Engineer: The target is a bacterial DUF550 domain-containing protein.

Target sequence: MPSSTTWPGITRRCRKHLTPYDIMQSLTELESERLEWSLQTFTEATAVSSLRKLEGEIKEVEELLTVPTDADPFDWIAALSEEYADCLMCLFDSAGRAGISVELITAAFAAKMTKNKARKWAKNPDNSYSHVK

Starting minibinder sequence: MSRLARLWRQFTRRFRRMLRPRRRGGLVKGPLRRVTSTIEVGGETLTFSADMDAEDAEYLALLLRQVTRYLEMVDRADQ

Predicted starting complex, target first:
Amino acid sequence: MPSSTTWPGITRRCRKHLTPYDIMQSLTELESERLEWSLQTFTEATAVSSLRKLEGEIKEVEELLTVPTDADPFDWIAALSEEYADCLMCLFDSAGRAGISVELITAAFAAKMTKNKARKWAKNPDNSYSHVK
Amino acid sequence: MSRLARLWRQFTRRFRRMLRPRRRGGLVKGPLRRVTSTIEVGGETLTFSADMDAEDAEYLALLLRQVTRYLEMVDRADQ
């Protein structure tokens, strides 16, 4: 929901502001807790339905990155951070419902980094890159 | 005042509010040092200075990367 912790240190209402490294839990710990709650709360959700939600969150991120709104820069940073977090939550929810843990994703991420660094890359017209086969 | 300068001032005003004393409760803040940050966007030089500890300075550096990107996006849209 949009009303959840939108700003670092502001929306938490604590007596001192929080910075990113004031967060005590790792992403792995946070996702484990989130998945447990999600499975009990959204009993009809599936790995695919979470991907459908992810598609919408991707569009929200793209809009923030491409459409200026005259927003206060602090608000823009918070909104962008929130939308990226929504993307991660949707992706992890899909993976968790498919039986793929954060640990497995992290291991695959590390292995894929090694493979990709060894590849040759060419720029696409949209400024993304693809490996050369 | 240019649009970039106005947005910069909005950001720095809110960041300065986050620097308010945190002496009551919790850990004692580290030594305060004068930190000056400067970015260049759209031909403008935008500067912010304040006294802060190392933790707050590091947080400012993190935020400035994103503020710079945002202001560059705004500047391009105004071209």

Every structure and outcome here is computed, with no laboratory measurement behind it.

How does binding shift, if at all, when the binder takes on Gln10Gly/Arg22Asp/Met73Tyr?

Analyst: It is predicted to shift sharply downward, so the starting design stays. The binder's Met73, in its second helix, originally rests against the target's Leu65, Thr66 and Pro68, while Gln10 and Arg22 only graze the target. Tyrosine may fit that patch poorly, or glycine may loosen the first helix, but the candidate has no reliable placement to inspect.

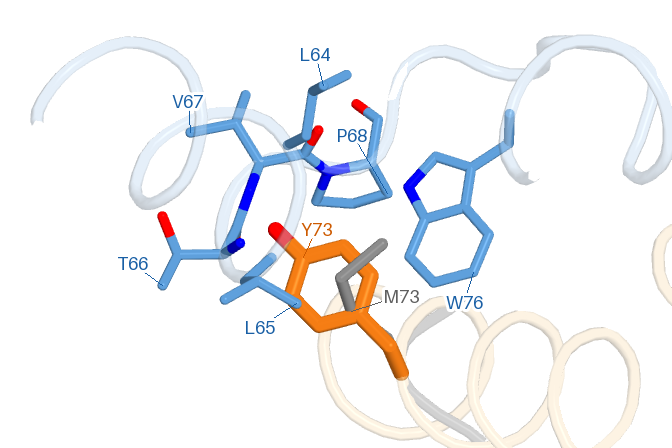
Met73Tyr is laid onto the earlier pose near target Leu65, Thr66 and Pro68, with old side chains gray, new ones orange and target residues blue. Each close-up shows one of several predicted models, with close polar atoms joined by dashes; some don't hold up in repeat predictions, and the text doesn't count them.

Engineer: If the starting design acquires Phe11Val/Arg14Trp/Tyr70Met, which way does binding move?

Analyst: Far downward, in the prediction. The binder's Phe11 lies against the target's Pro73 and Phe74, and its Arg14 forms salt bridges with target Asp72 and Asp75. Its Tyr70 covers target Pro73 and Trp76 and hydrogen-bonds to the Ala71 backbone. Replacing both rings and the charge plausibly removes too much, though the uncertain model cannot single out one loss.

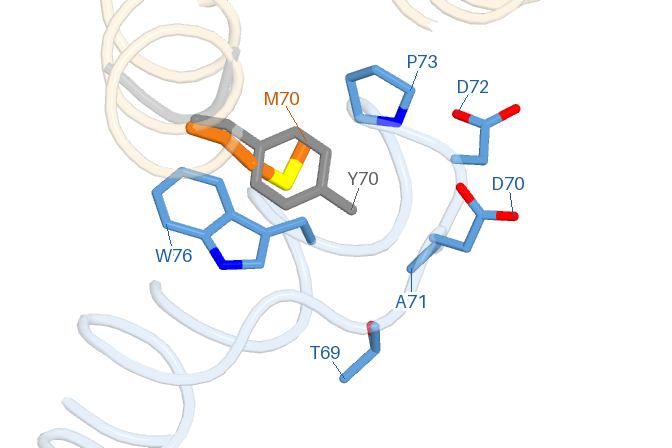
Tyr70Met is laid onto the earlier pose beside target Ala71, Pro73 and Trp76.

Engineer: Where does Leu19Asn land relative to the starting design?

Analyst: On par, as modelled. The binder shifts position, but neither leucine nor asparagine at this first-helix site keeps contact with the target, which probably explains the indifference.

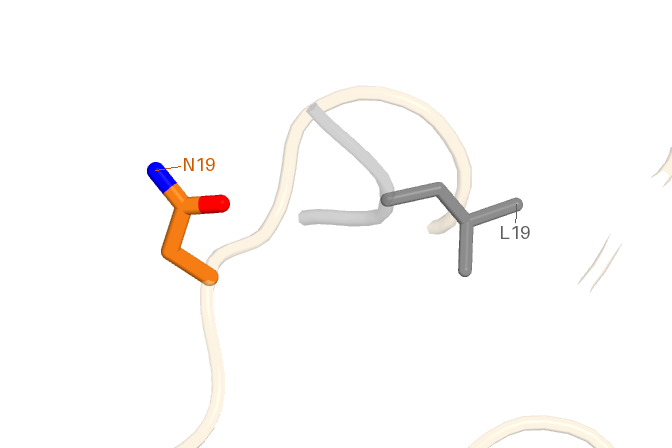
Leu19Asn is shown with the old binder laid onto the new pose and no target residue close enough to draw.

Engineer: Does Arg14Asn help or harm binding?

Analyst: Neither, by the prediction. The binder gives up its salt bridges to target Asp72 and Asp75, but asparagine hydrogen-bonds to Asp72 and still touches Phe74. Elsewhere, binder Arg22 gains a salt bridge with target Asp22, while binder Met73 leaves target Leu65 and Thr66. A neutral polar group seems sufficient at position 14, although the mutation is not kept.

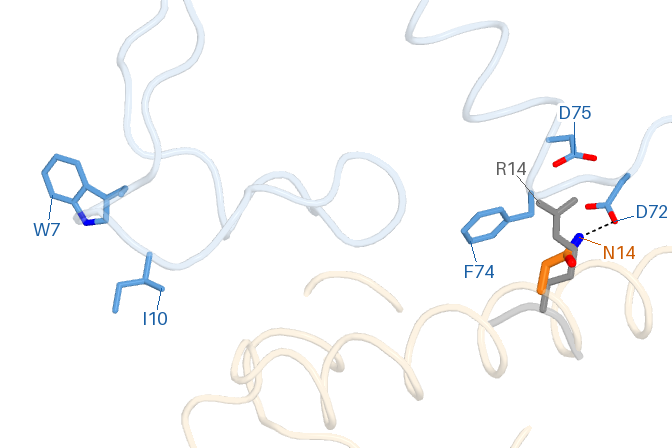
Arg14Asn is shown beside target Asp72, Phe74 and Asp75.

Engineer: Would Arg3Tyr/Arg22Leu/Asp56Tyr be a step backward?

Analyst: Yes, predicted binding worsens greatly. The binder's Arg3 forms a salt bridge with target Asp70 that tyrosine cannot make, whereas its Arg22 and Asp56 merely brush the target around His17. The lost charge pair is one possible cause, but no dependable complex emerges to separate the mutations.

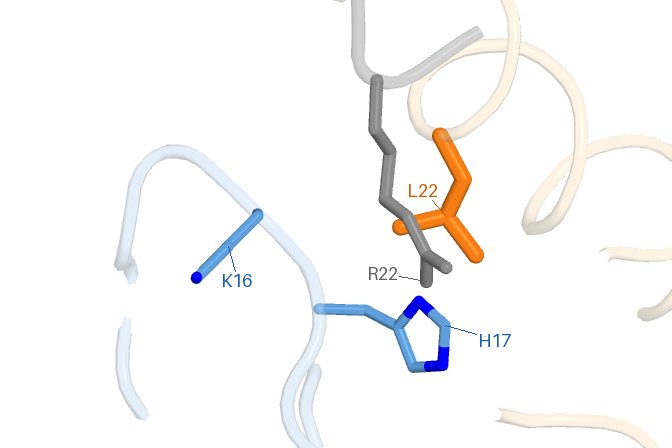
Arg22Leu is laid onto the earlier pose near target Lys16 and His17.

Engineer: How does binding shift with Leu7Met/Arg14Asn/Glu55Pro?

Analyst: Downward, the prediction says, and the binder's placement becomes uncertain. Originally its Leu7 sits against target Pro73 and its Glu55 against target Tyr21. Arg14Asn is tolerated alone, so suspicion falls on the other mutations or the combination. Methionine may fit less snugly, or proline may disturb this part of the second helix.

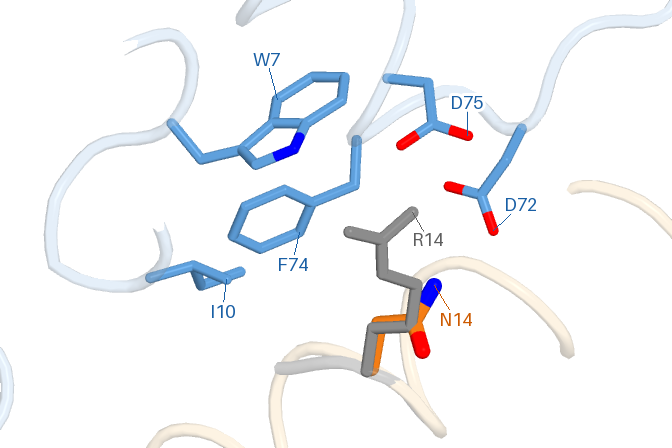
Arg14Asn is laid onto the earlier pose near target Asp72, Phe74 and Asp75.

Engineer: Suppose the starting design acquires Arg22Pro. Which way does binding go?

Analyst: Probably nowhere, as it is computed to stay flat. This binder loop residue only skims target Lys16 and His17 as arginine and makes no lasting contact as proline, so there seems little to lose.

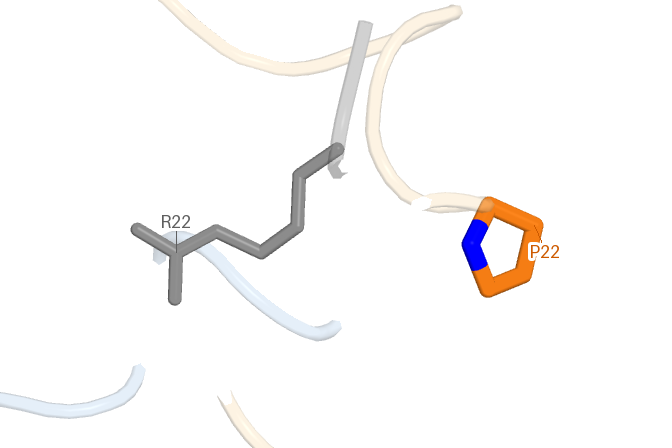
Arg22Pro is shown with the old binder laid onto the new pose and no target residue within drawing range.

Engineer: Where does Leu46Phe/Tyr59Phe/Arg69Gln land?

Analyst: Level with the starting design in predicted binding. Binder position 46, on a strand, stays clear of the target, and position 69 loses only a glancing touch with target Leu65. The binder's Tyr59 rests on target Thr19 and Pro20, and phenylalanine drops those contacts as the binder repositions. That suggests they are dispensable here.

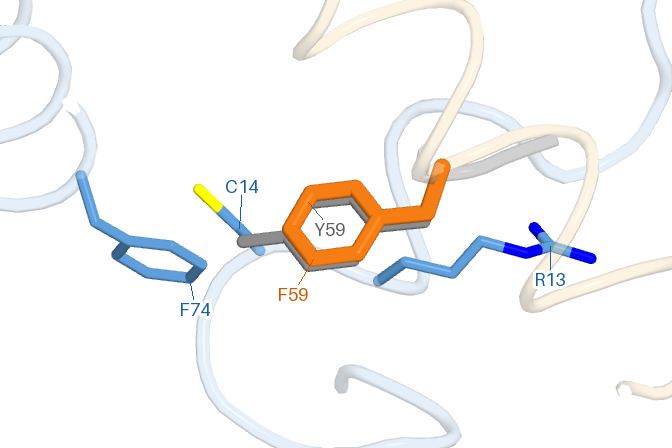
Tyr59Phe is shown with the old binder laid onto the new pose, near target Arg13, Cys14 and Phe74.

Engineer: Does Arg3Gln/Gln10Phe/Glu55Gln help or harm?

Analyst: It is predicted to harm binding badly, leaving no trustworthy pose. Removing the charge of binder Glu55 might ease repulsion from target Asp22, but neutralizing binder Arg3 forfeits its salt bridge to target Asp70. Phenylalanine also adds bulk where binder Gln10 skims target Asp72 and Pro73. Both candidates lacking Arg3 fare poorly, though neither isolates it.

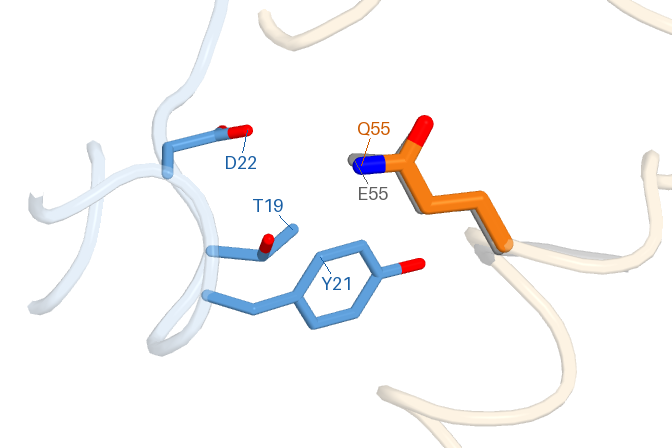
Glu55Gln is laid onto the earlier pose beside target Thr19, Tyr21 and Asp22.

Engineer: Would Tyr59Val set the binder back?

Analyst: No, the prediction is more like standing still. The small valine loses the ring's contacts with target Thr19 and Pro20, and the binder settles differently. With this mutation on its own, the case is stronger that position 59 does not need an aromatic side chain.

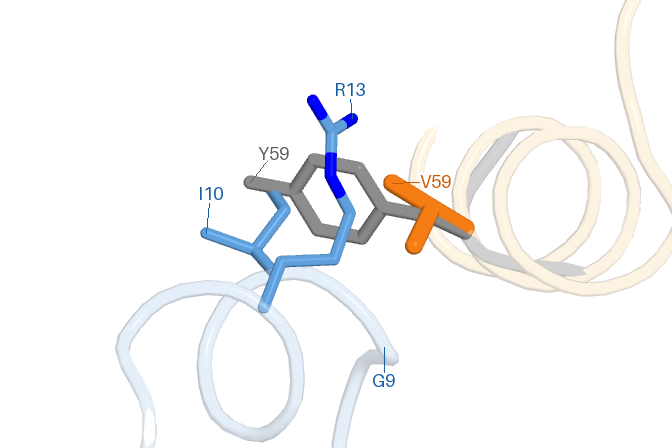
Tyr59Val is shown with the old binder laid onto the new pose, near target Gly9, Ile10 and Arg13.

Engineer: What happens to binding with Leu7Ser/Arg22Leu/Tyr59Glu?

Analyst: It shifts downward in the model. The binder's Ser7 hardly reaches target Pro73, which leucine covers, and its Leu22 makes no stable contact. In a changed pose, binder Glu59 hydrogen-bonds with target Ile10 and Thr11, while binder Leu63 leaves target Ile77. The new polar contacts may not repay the lost nonpolar ones, but no single mutation can be blamed.

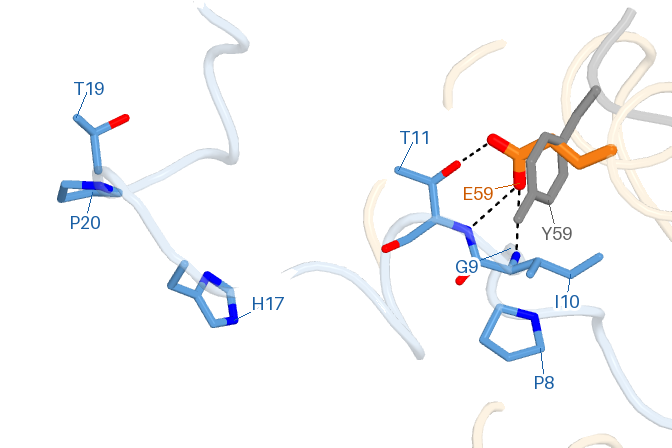
Tyr59Glu is shown with target Ile10, Thr11, Thr19 and Pro20.

Engineer: If the starting design acquires Gln66Pro, which direction does binding take?

Analyst: Upward, according to the prediction, making this the best design so far. Both side chains touch target Ile77 from the binder's second helix, and binder Met73 now also reaches target Trp76. Proline's nonpolar ring may suit isoleucine better, or it may bend the helix usefully. It usually disrupts helices, and the contacts only partly explain the gain.

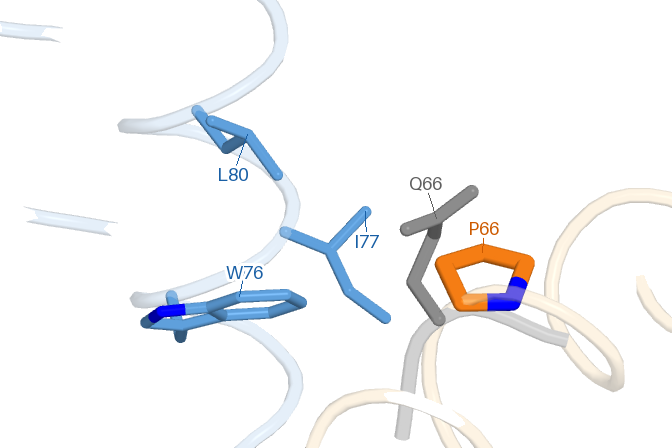
Gln66Pro is shown beside target Trp76, Ile77 and Leu80.

Engineer: Where does adding Met18Leu/Met73Leu/Ala77Trp land relative to that design?

Analyst: Above it in predicted binding, so all three are carried forward with Pro66. The binder's Ala77 touches only target Pro68, whereas tryptophan spreads across Thr66, Val67, Pro68 and Thr69 and hydrogen-bonds to the Thr66 backbone. Binder Leu73 keeps target Leu65 and Trp76 but releases Thr66, and binder Leu18 keeps target Phe74. Binder Tyr70 trades a backbone hydrogen bond to target Thr69 for packing, and binder Leu63 loses target Ile77. The broad tryptophan ring is an appealing explanation, but the credit belongs to the set.

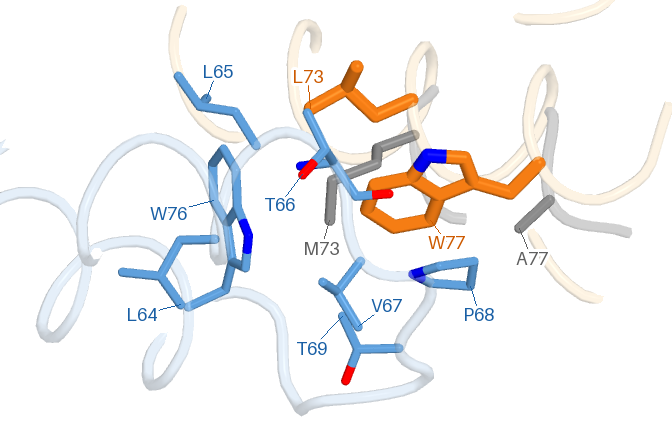
Ala77Trp and Met73Leu are shown with target Leu65, Thr66, Val67, Pro68, Thr69 and Trp76.

Engineer: Does Asp56Glu/Tyr59Phe/Leu73Glu help or harm the best design so far?

Analyst: It harms predicted binding severely. The binder moves, and its Glu73 loses leucine's hold on target Leu65 and Trp76, while its Trp77 stops packing against target Thr66. Binder Phe59 trades target Thr19 and Pro20 for a faint touch on Trp7, and position 56 stays out of contact. Since Tyr59Phe is tolerated in an earlier candidate, a charge facing a nonpolar patch is the likeliest cause, though it is not isolated.

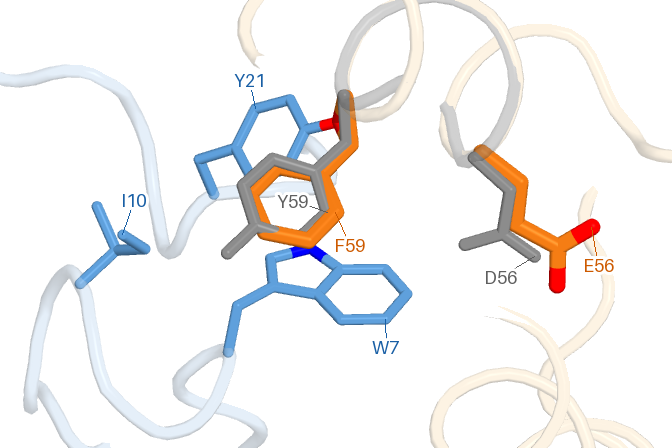
Tyr59Phe and Asp56Glu are shown with the old binder laid onto the new pose, near target Trp7, Ile10 and Tyr21.

Engineer: Would Asp56Glu/Leu73Met/Trp77Ala be a step backward from the best design so far?

Analyst: Yes, binding is expected to worsen. In a shifted pose, binder Ala77 retains only target Pro68, losing tryptophan's wider coverage and hydrogen bond. Binder Met73 touches target Leu65 and Pro68 but misses Trp76, and binder Glu56 has no steady partner. This supports the value of Leu73 and Trp77 together, without separating them or ruling out an effect of Glu56.

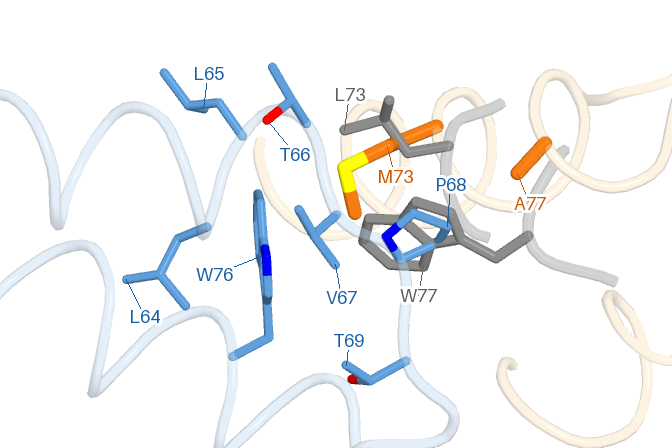
Trp77Ala and Leu73Met are shown with target Leu65, Thr66, Pro68 and Trp76.

Engineer: How does binding shift if the best design so far takes Leu19Asn?

Analyst: It doesn't shift appreciably in the prediction, and the mutation is left out. As in the starting design, neither side chain engages the target.

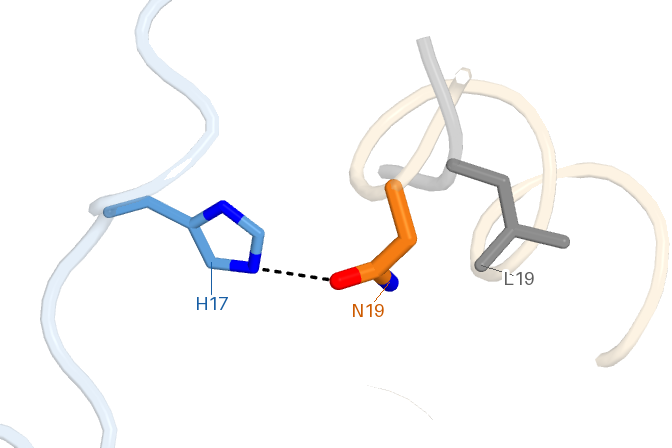
Leu19Asn is shown with the old binder laid onto the new pose, near target His17.

Engineer: Which design is best overall?

Analyst: The one carrying Met18Leu/Gln66Pro/Met73Leu/Ala77Trp. It is predicted to bind far better than the starting design, with a confidently modelled interface.

Its sequence is: MSRLARLWRQFTRRFRRLLRPRRRGGLVKGPLRRVTSTIEVGGETLTFSADMDAEDAEYLALLLRPVTRYLELVDRWDQ

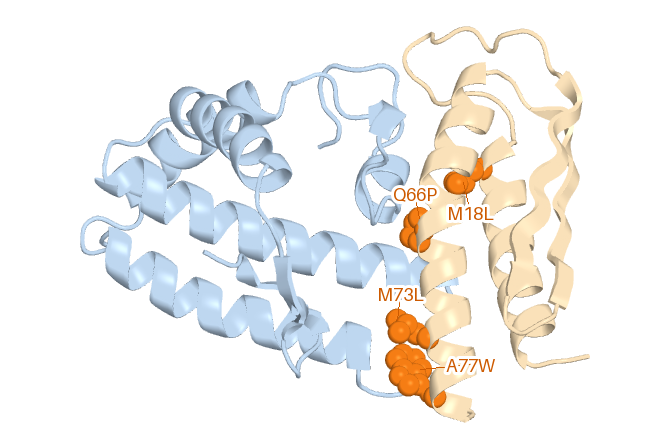
The whole final complex shows the target in pale blue, the binder in pale orange and side chains that differ from the start as orange spheres.

Engineer: What does this target want from a binder?

Analyst: The predictions favor nonpolar coverage of the target's Leu65 to Ile77 stretch, with polar partners for its aspartates and exposed backbone. On the binder's first helix, Leu7, Phe11, Phe15 and Leu18 cover target Pro73 and Phe74. Binder Arg3 and Arg6 pair with target Asp70, and binder Arg14 with target Asp72 and Asp75, although asparagine also serves at 14.

On the second helix, the favored arrangement puts Leu63 against target Phe74, Pro66 against target Ile77 and Leu73 against target Leu65 and Trp76. Binder Tyr70 and Trp77 each combine a broad ring with a hydrogen bond to the backbone of the target's loop. Binder positions 19, 22 and 59 each tolerate the single mutations tried.

The predictions argue against a negative charge or tyrosine at binder position 73, shrinking Leu7, replacing the rings at 11, 70 and 77, and removing the charge at 3. Each of those cautions comes from combined mutations, so it is less certain than the isolated gain from Gln66Pro.